# Fitting a nanobody to the loops of a DUF1877 protein

How does a binder grip a surface made mostly of loops? This site on a DUF1877 domain-containing protein from Actinomycetes mixes aromatic rings and methionines with charged groups and glycines, which offer only backbone. A nanobody has to cover the oily parts without burying polar groups that then lack a partner.

Target sequence: MGMTWDGWALTGAEASAVRADPESIWERLNADRTSPSAVDLDKAWHGIHWLLTGDPWTTEGPLASVIFGGEELDGNFGYGPPRLLDPSGVAAIAAALADVDPTTLRARFDPAAMASAEVYPDIWDDADSFAGYLAPNFVAVKEFYRAAAERGQWVLQLLH

Starting nanobody: QVQLQESGGGLVQAGGSLRLSCAASGSTSGIAAMGWYRQAPGKQRELVAVIFGPLINYADSVKGRFTISRDNAKNTVYLQMDSLRPEDTAVYYCNALDSRGPDDEYWGQGTQVTVSS

All structures and binding outcomes here are computed predictions, with no measurement behind them. Residues are numbered sequentially along each chain, without an antibody numbering scheme. Replacements are always in the nanobody, whose binding loops are CDR1, CDR2 and CDR3, and each design is made from the running best and compared with it.

Design 1. Changing Pro54 to Lys and Leu97 to Ala gives a poorer predicted binder than the start. In CDR2, position 54 rests against the target's Trp57 either way. In CDR3, leucine lies against the target's Gly2, Met3 and Tyr120, whereas alanine only grazes Tyr79. The lost nonpolar contact is a likely cause, though the lysine may contribute.

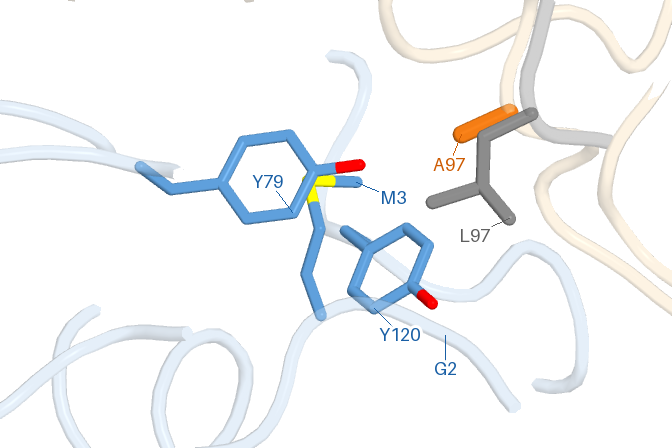
Leu97 to Ala, with the old side chain gray, the new one orange, and target residues Gly2, Met3, Tyr79 and Tyr120 blue. Here and below, any dashes link polar atoms that lie close in one sampled model; only those that persist from model to model count as bonds in the text.

Design 2. With Tyr58 to Ser and Leu97 to Ile, the ranking hardly moves, so the start remains the running best. CDR2 position 58 only brushes the target's Asn76 before and after. Isoleucine branches closer to the backbone than leucine and makes just glancing contact with the target's Met3, Tyr79 and Tyr120. A new hydrogen bond from the binder's Asp104 to the target's Met1 backbone may offset the looser fit.

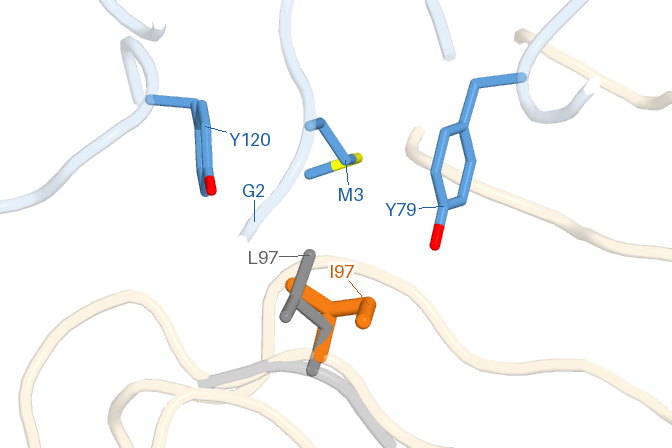
Leu97 to Ile, with target residues Gly2, Met3, Tyr79 and Tyr120.

Design 3. Pro54 to Ser with Arg100 to Leu scores level with the start and is not kept. Serine still meets the target's Trp57. In CDR3, leucine stays against the target's Asp122 but cannot form arginine's salt bridge, which suggests that this charge pair adds little.

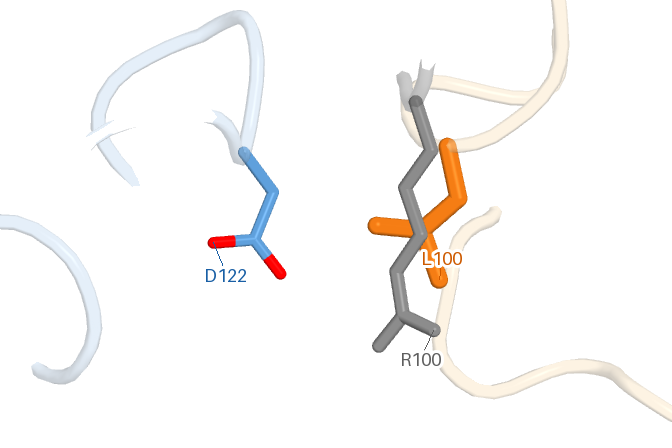
Arg100 to Leu beside the target's Asp122.

Design 4. Replacing Phe52 with Ile and Ser99 with Thr makes the nanobody rank lower. The CDR2 phenylalanine touches the target's Met3, Trp45, His46, Trp57 and Tyr120, while isoleucine reaches Met3, Trp57 and Tyr79. In CDR3, threonine loses serine's backbone hydrogen bond with the target's Asp122 and sits only loosely by Tyr120. Either the missing ring or the loosened loop could explain the drop.

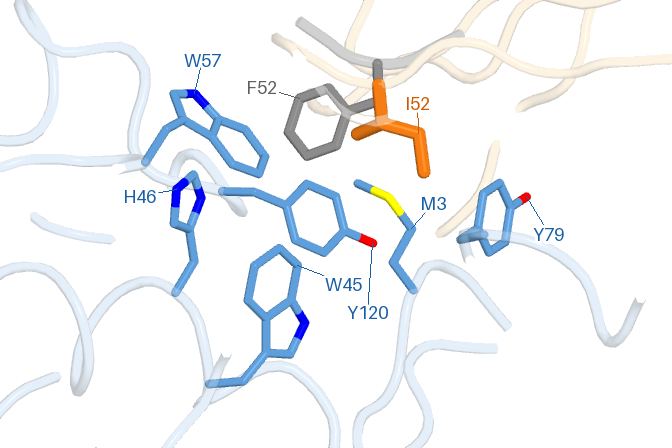
Phe52 to Ile among target residues Met3, Trp45, His46, Trp57, Tyr79 and Tyr120.

Design 5. Phe52 to Trp with Gly101 to Arg ranks about the same as the start, which stays the running best. Tryptophan keeps all of phenylalanine's partners, consistent with a flat ring suiting this aromatic patch. In CDR3, Gly101 skims the target's Lys43, and arginine finds no lasting partner. The binder's Pro102 gains contact with Lys43 while its Leu97 and Ser99 leave the target's Tyr120, changes that may cancel out.

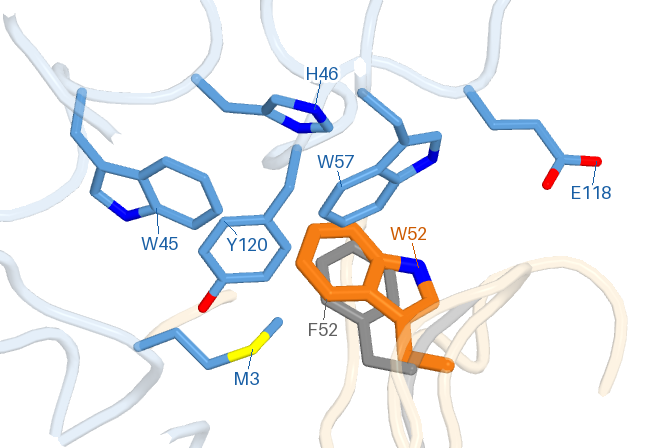
Phe52 to Trp among target residues Met3, Trp45, His46, Trp57 and Tyr120.

Design 6. Pro54 to Glu and Leu55 to Pro together make a better predicted binder, and both are carried forward. The two CDR2 positions still lie on the target's Trp57, but the binder's Phe52 trades the target's Trp45 and Tyr120 for Tyr79 and the strand residue Leu159. Proline restricts the backbone, so moving it along by one position may reshape the turn and reseat the ring. Neither replacement can be credited alone.

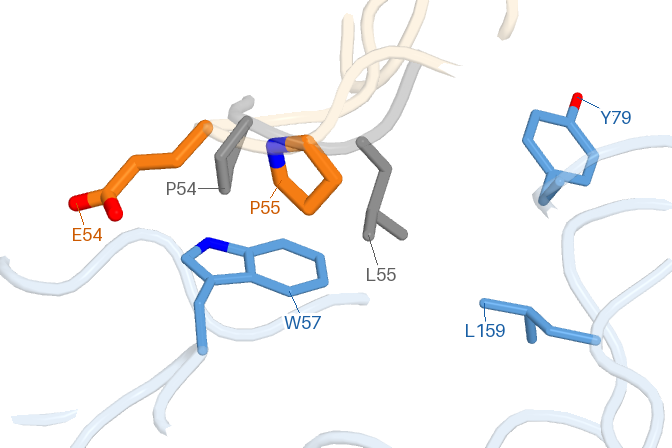
Pro54 to Glu and Leu55 to Pro, with target residues Trp57, Tyr79 and Leu159.

Design 7. With Tyr58 to Phe and Asp103 to Trp, the nanobody scores far below design 6. In that running best, the Tyr58 backbone hydrogen-bonds to the target's Asn76, and Asp103 in CDR3 forms a salt bridge with the target's Lys43. The variant cannot be placed reliably, so its contacts are unknown. Phenylalanine could keep a backbone bond, making the exchange of a small acid for a bulky neutral ring the likelier cause.

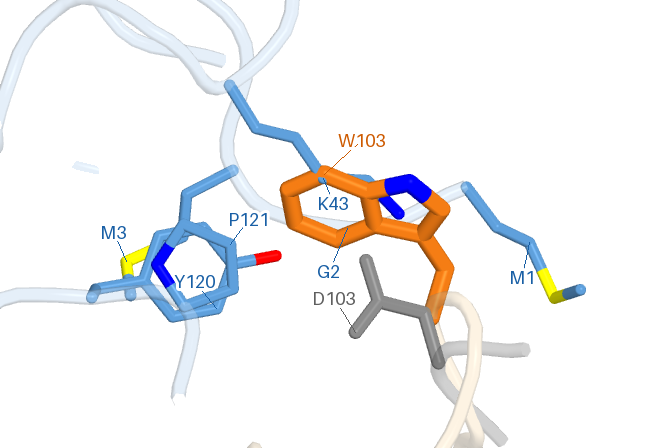
Asp103 to Trp laid onto the earlier design's pose, with target residues including Met1, Lys43 and Tyr120.

Design 8. Asn57 to Gln with Ala59 to Gly, both in CDR2, ranks much lower than the running best. Asparagine hydrogen-bonds to the target's Asn76 and Gly78 backbone and lies against Tyr79 and Gly80. Glutamine, one carbon longer, keeps only the Gly80 contact, so its amide probably overshoots. Glycine gives up a faint touch on the target's Asn76 and may also loosen the binder's backbone.

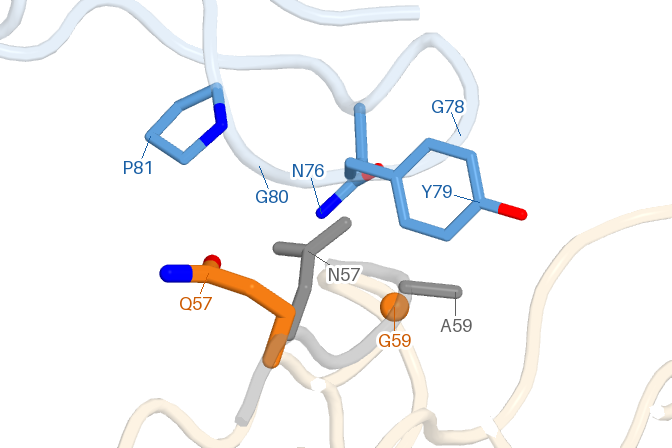
Asn57 to Gln and Ala59 to Gly, with target residues Asn76, Gly78, Tyr79 and Gly80.

Design 9. Val50 to Thr with Asn57 to Ser scores above design 6 and becomes the running best. Threonine, shaped much like valine, keeps CDR2 against the target's Tyr79 and adds a hydrogen bond to the Gly78 backbone. Serine retains the bond to the target's Asn76 and bonds to the backbone of Gly80 instead of Gly78, though it loses asparagine's packing. Short polar side chains seem to suit a loop whose glycines leave its backbone accessible.

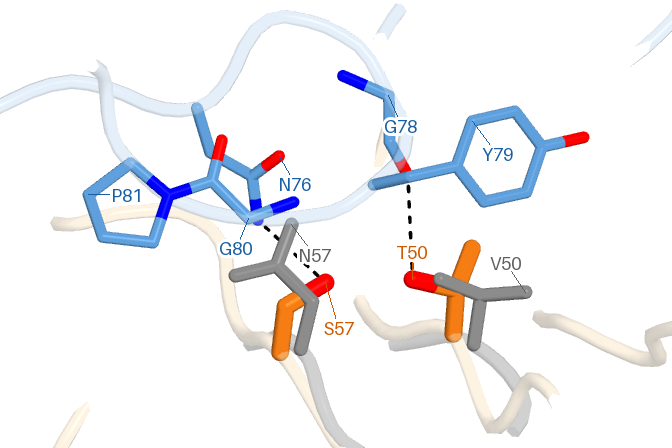
Val50 to Thr and Asn57 to Ser, with target residues Asn76, Gly78, Tyr79 and Gly80.

Design 10. Changing Pro55 to Val and Leu97 to Glu yields a far poorer predicted binder. Valine still touches the target's Trp57, but the binder's Phe52 slips from the target's Tyr79 and Leu159 back to Trp45 and Tyr120. Glutamate gains a hydrogen bond to the target's Gly2 backbone and loses contact with Tyr120. Placing a charge beside the target's oily Met3 may cost more than that bond repays, and losing the proline may add to the damage.

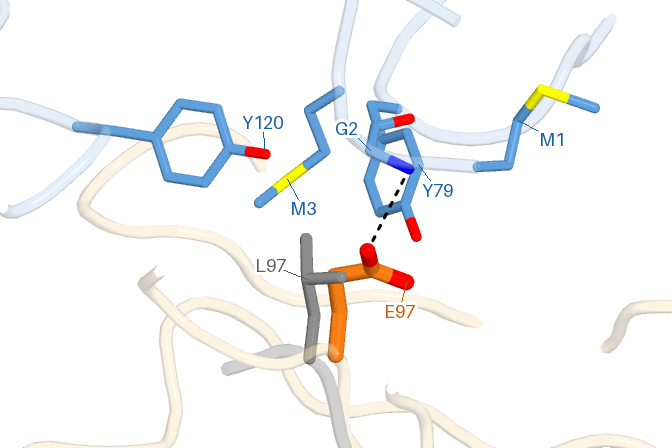
Leu97 to Glu, with target residues Met1, Gly2, Met3, Tyr79 and Tyr120.

Design 11. With Leu97 to Val and Glu105 to Asp, both in CDR3, the nanobody ranks higher and takes over as the running best. Valine holds the target's Gly2 and Tyr120 but releases Met3, which the binder's Ala33 now touches. Glu105 has no stable partner, whereas the shorter aspartate hydrogen-bonds to the target's Gly2 backbone. Together, the smaller side chains may fit the target's N-terminus more closely.

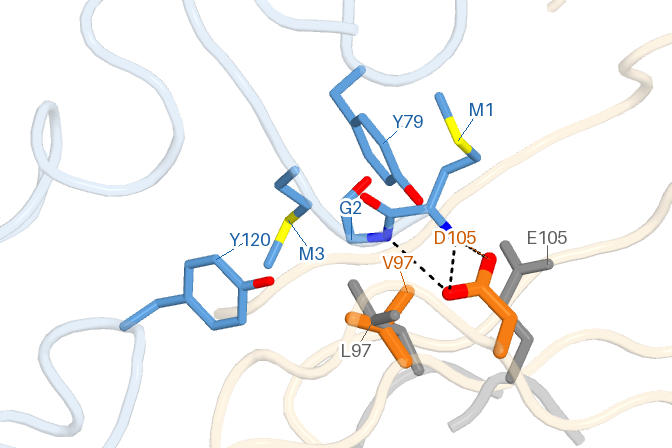
Leu97 to Val and Glu105 to Asp, with target residues Met1, Gly2, Met3, Tyr79 and Tyr120.

Design 12. Gly53 to Ile in CDR2 with Asn95 to Trp in CDR3 scores far below design 11. Before the change, Gly53 only skims the target's Trp57, and Asn95 its Tyr79. Afterwards there is no trustworthy model of the complex. The added bulk may find no room, or the CDR2 turn may need a backbone shape that only glycine adopts easily.

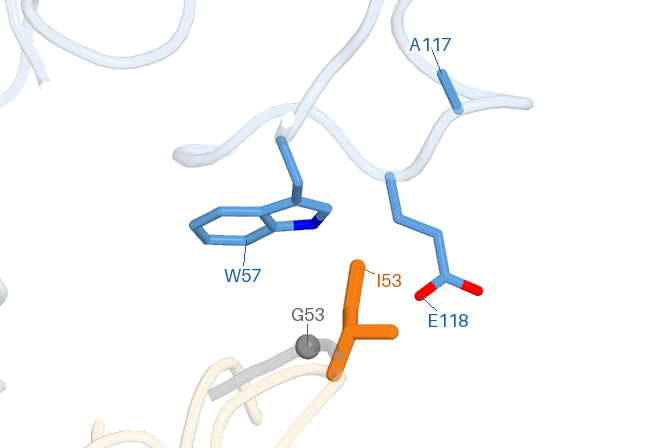
Gly53 to Ile, with target residues Trp57, Ala117 and Glu118.

Design 13. Ser99 to His and Pro102 to Tyr leave the ranking essentially unchanged, and neither is kept. Histidine preserves the backbone-to-backbone bond with the target's Asp122 and also leans on that residue. Tyrosine exchanges proline's faint contacts with the target's Met1, Gly2 and Lys43 for packing against Ile123. Extra contact along this part of CDR3 brings no evident benefit.

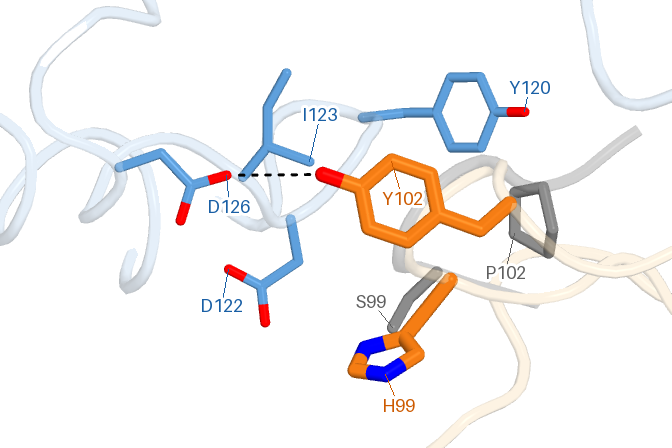
Ser99 to His and Pro102 to Tyr, with target residues Tyr120, Asp122, Ile123 and Asp126.

Design 14. Ser99 to Asp combined with Asp105 to Leu ranks far lower than the running best. The old residues bond to the target's backbone at Asp122 and Gly2 respectively, but the variant's position is too uncertain to read contacts from. An acid at 99 could repel the target's Asp122, and leucine's side chain cannot hydrogen-bond, so either may be responsible.

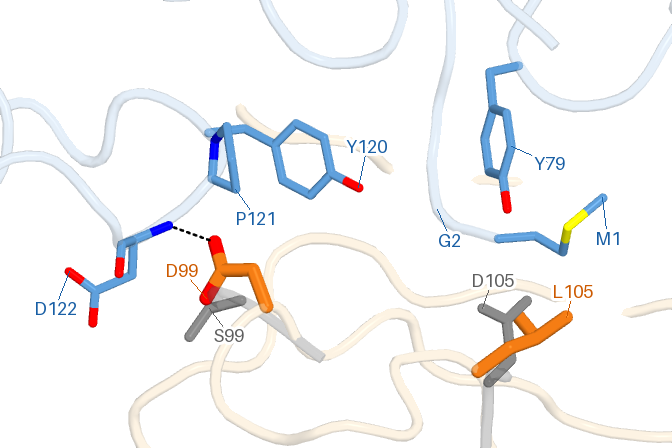
Ser99 to Asp and Asp105 to Leu, with target residues including Met1, Gly2, Tyr120 and Asp122.

Design 15. Pro55 to Ile with Arg100 to Ile is a much poorer predicted binder. Ile55 adds the target's Phe68 to its Trp57 contact, and Ile100 settles on the target's Asp122, which arginine only brushes in the running best. However, the binder's Val97 loses the target's Tyr120, and its framework Asp60 loses a hydrogen bond to the target's Gly75 backbone. Since design 3 tolerates a nonpolar residue at 100, the missing proline is the stronger suspect.

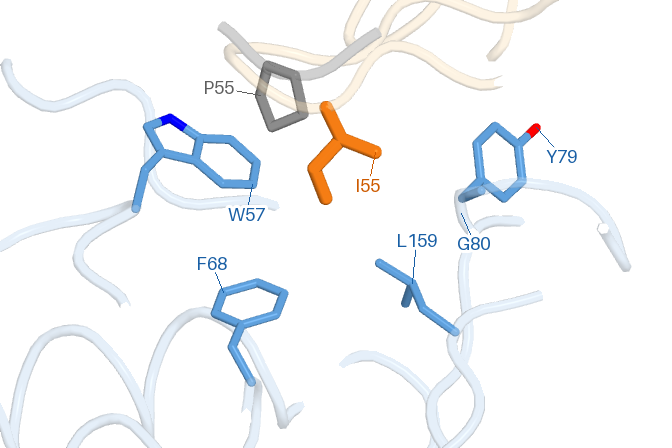
Pro55 to Ile, with target residues Trp57, Phe68, Tyr79, Gly80 and Leu159.

The overall best is design 11, which ranks far higher than the start and has a confidently predicted interface. It carries Pro54 to Glu, Leu55 to Pro, Val50 to Thr, Asn57 to Ser, Leu97 to Val and Glu105 to Asp.

Final nanobody: QVQLQESGGGLVQAGGSLRLSCAASGSTSGIAAMGWYRQAPGKQRELVATIFGEPISYADSVKGRFTISRDNAKNTVYLQMDSLRPEDTAVYYCNAVDSRGPDDDYWGQGTQVTVSS

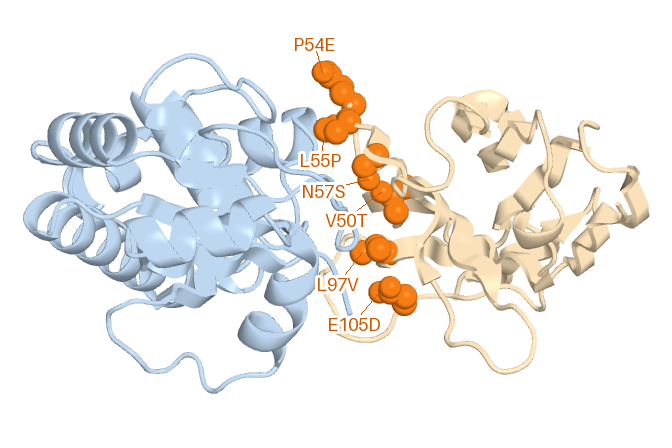
The final complex, with the target pale blue, the binder pale orange, and side chains that differ from the start as orange spheres.

What does this target want from a binder? Replacements come in pairs throughout, so preferences at single positions are inferences. In CDR2, the predictions favor an aromatic ring at 52 against the target's Met3, Trp57, Tyr79 and Leu159, followed by Gly53, Glu54 and Pro55 beside the target's Trp57. They also favor short hydroxyl side chains at 50 and 57, bonding to the target's loop from Asn76 to Gly80.

In CDR3, they favor a medium-sized nonpolar residue at 97 against the target's Gly2 and Tyr120, a backbone bond from 99 to its Asp122, and aspartates at 103 and 105 for its Lys43 and N-terminus. Binder positions 100 to 102 appear more tolerant. The predictions disfavor designs that remove the ring at 52 or the proline at 55, lengthen 57, put alanine or glutamate at 97, add an acid at 99, or bring large nonpolar groups to 53, 95, 103 or 105.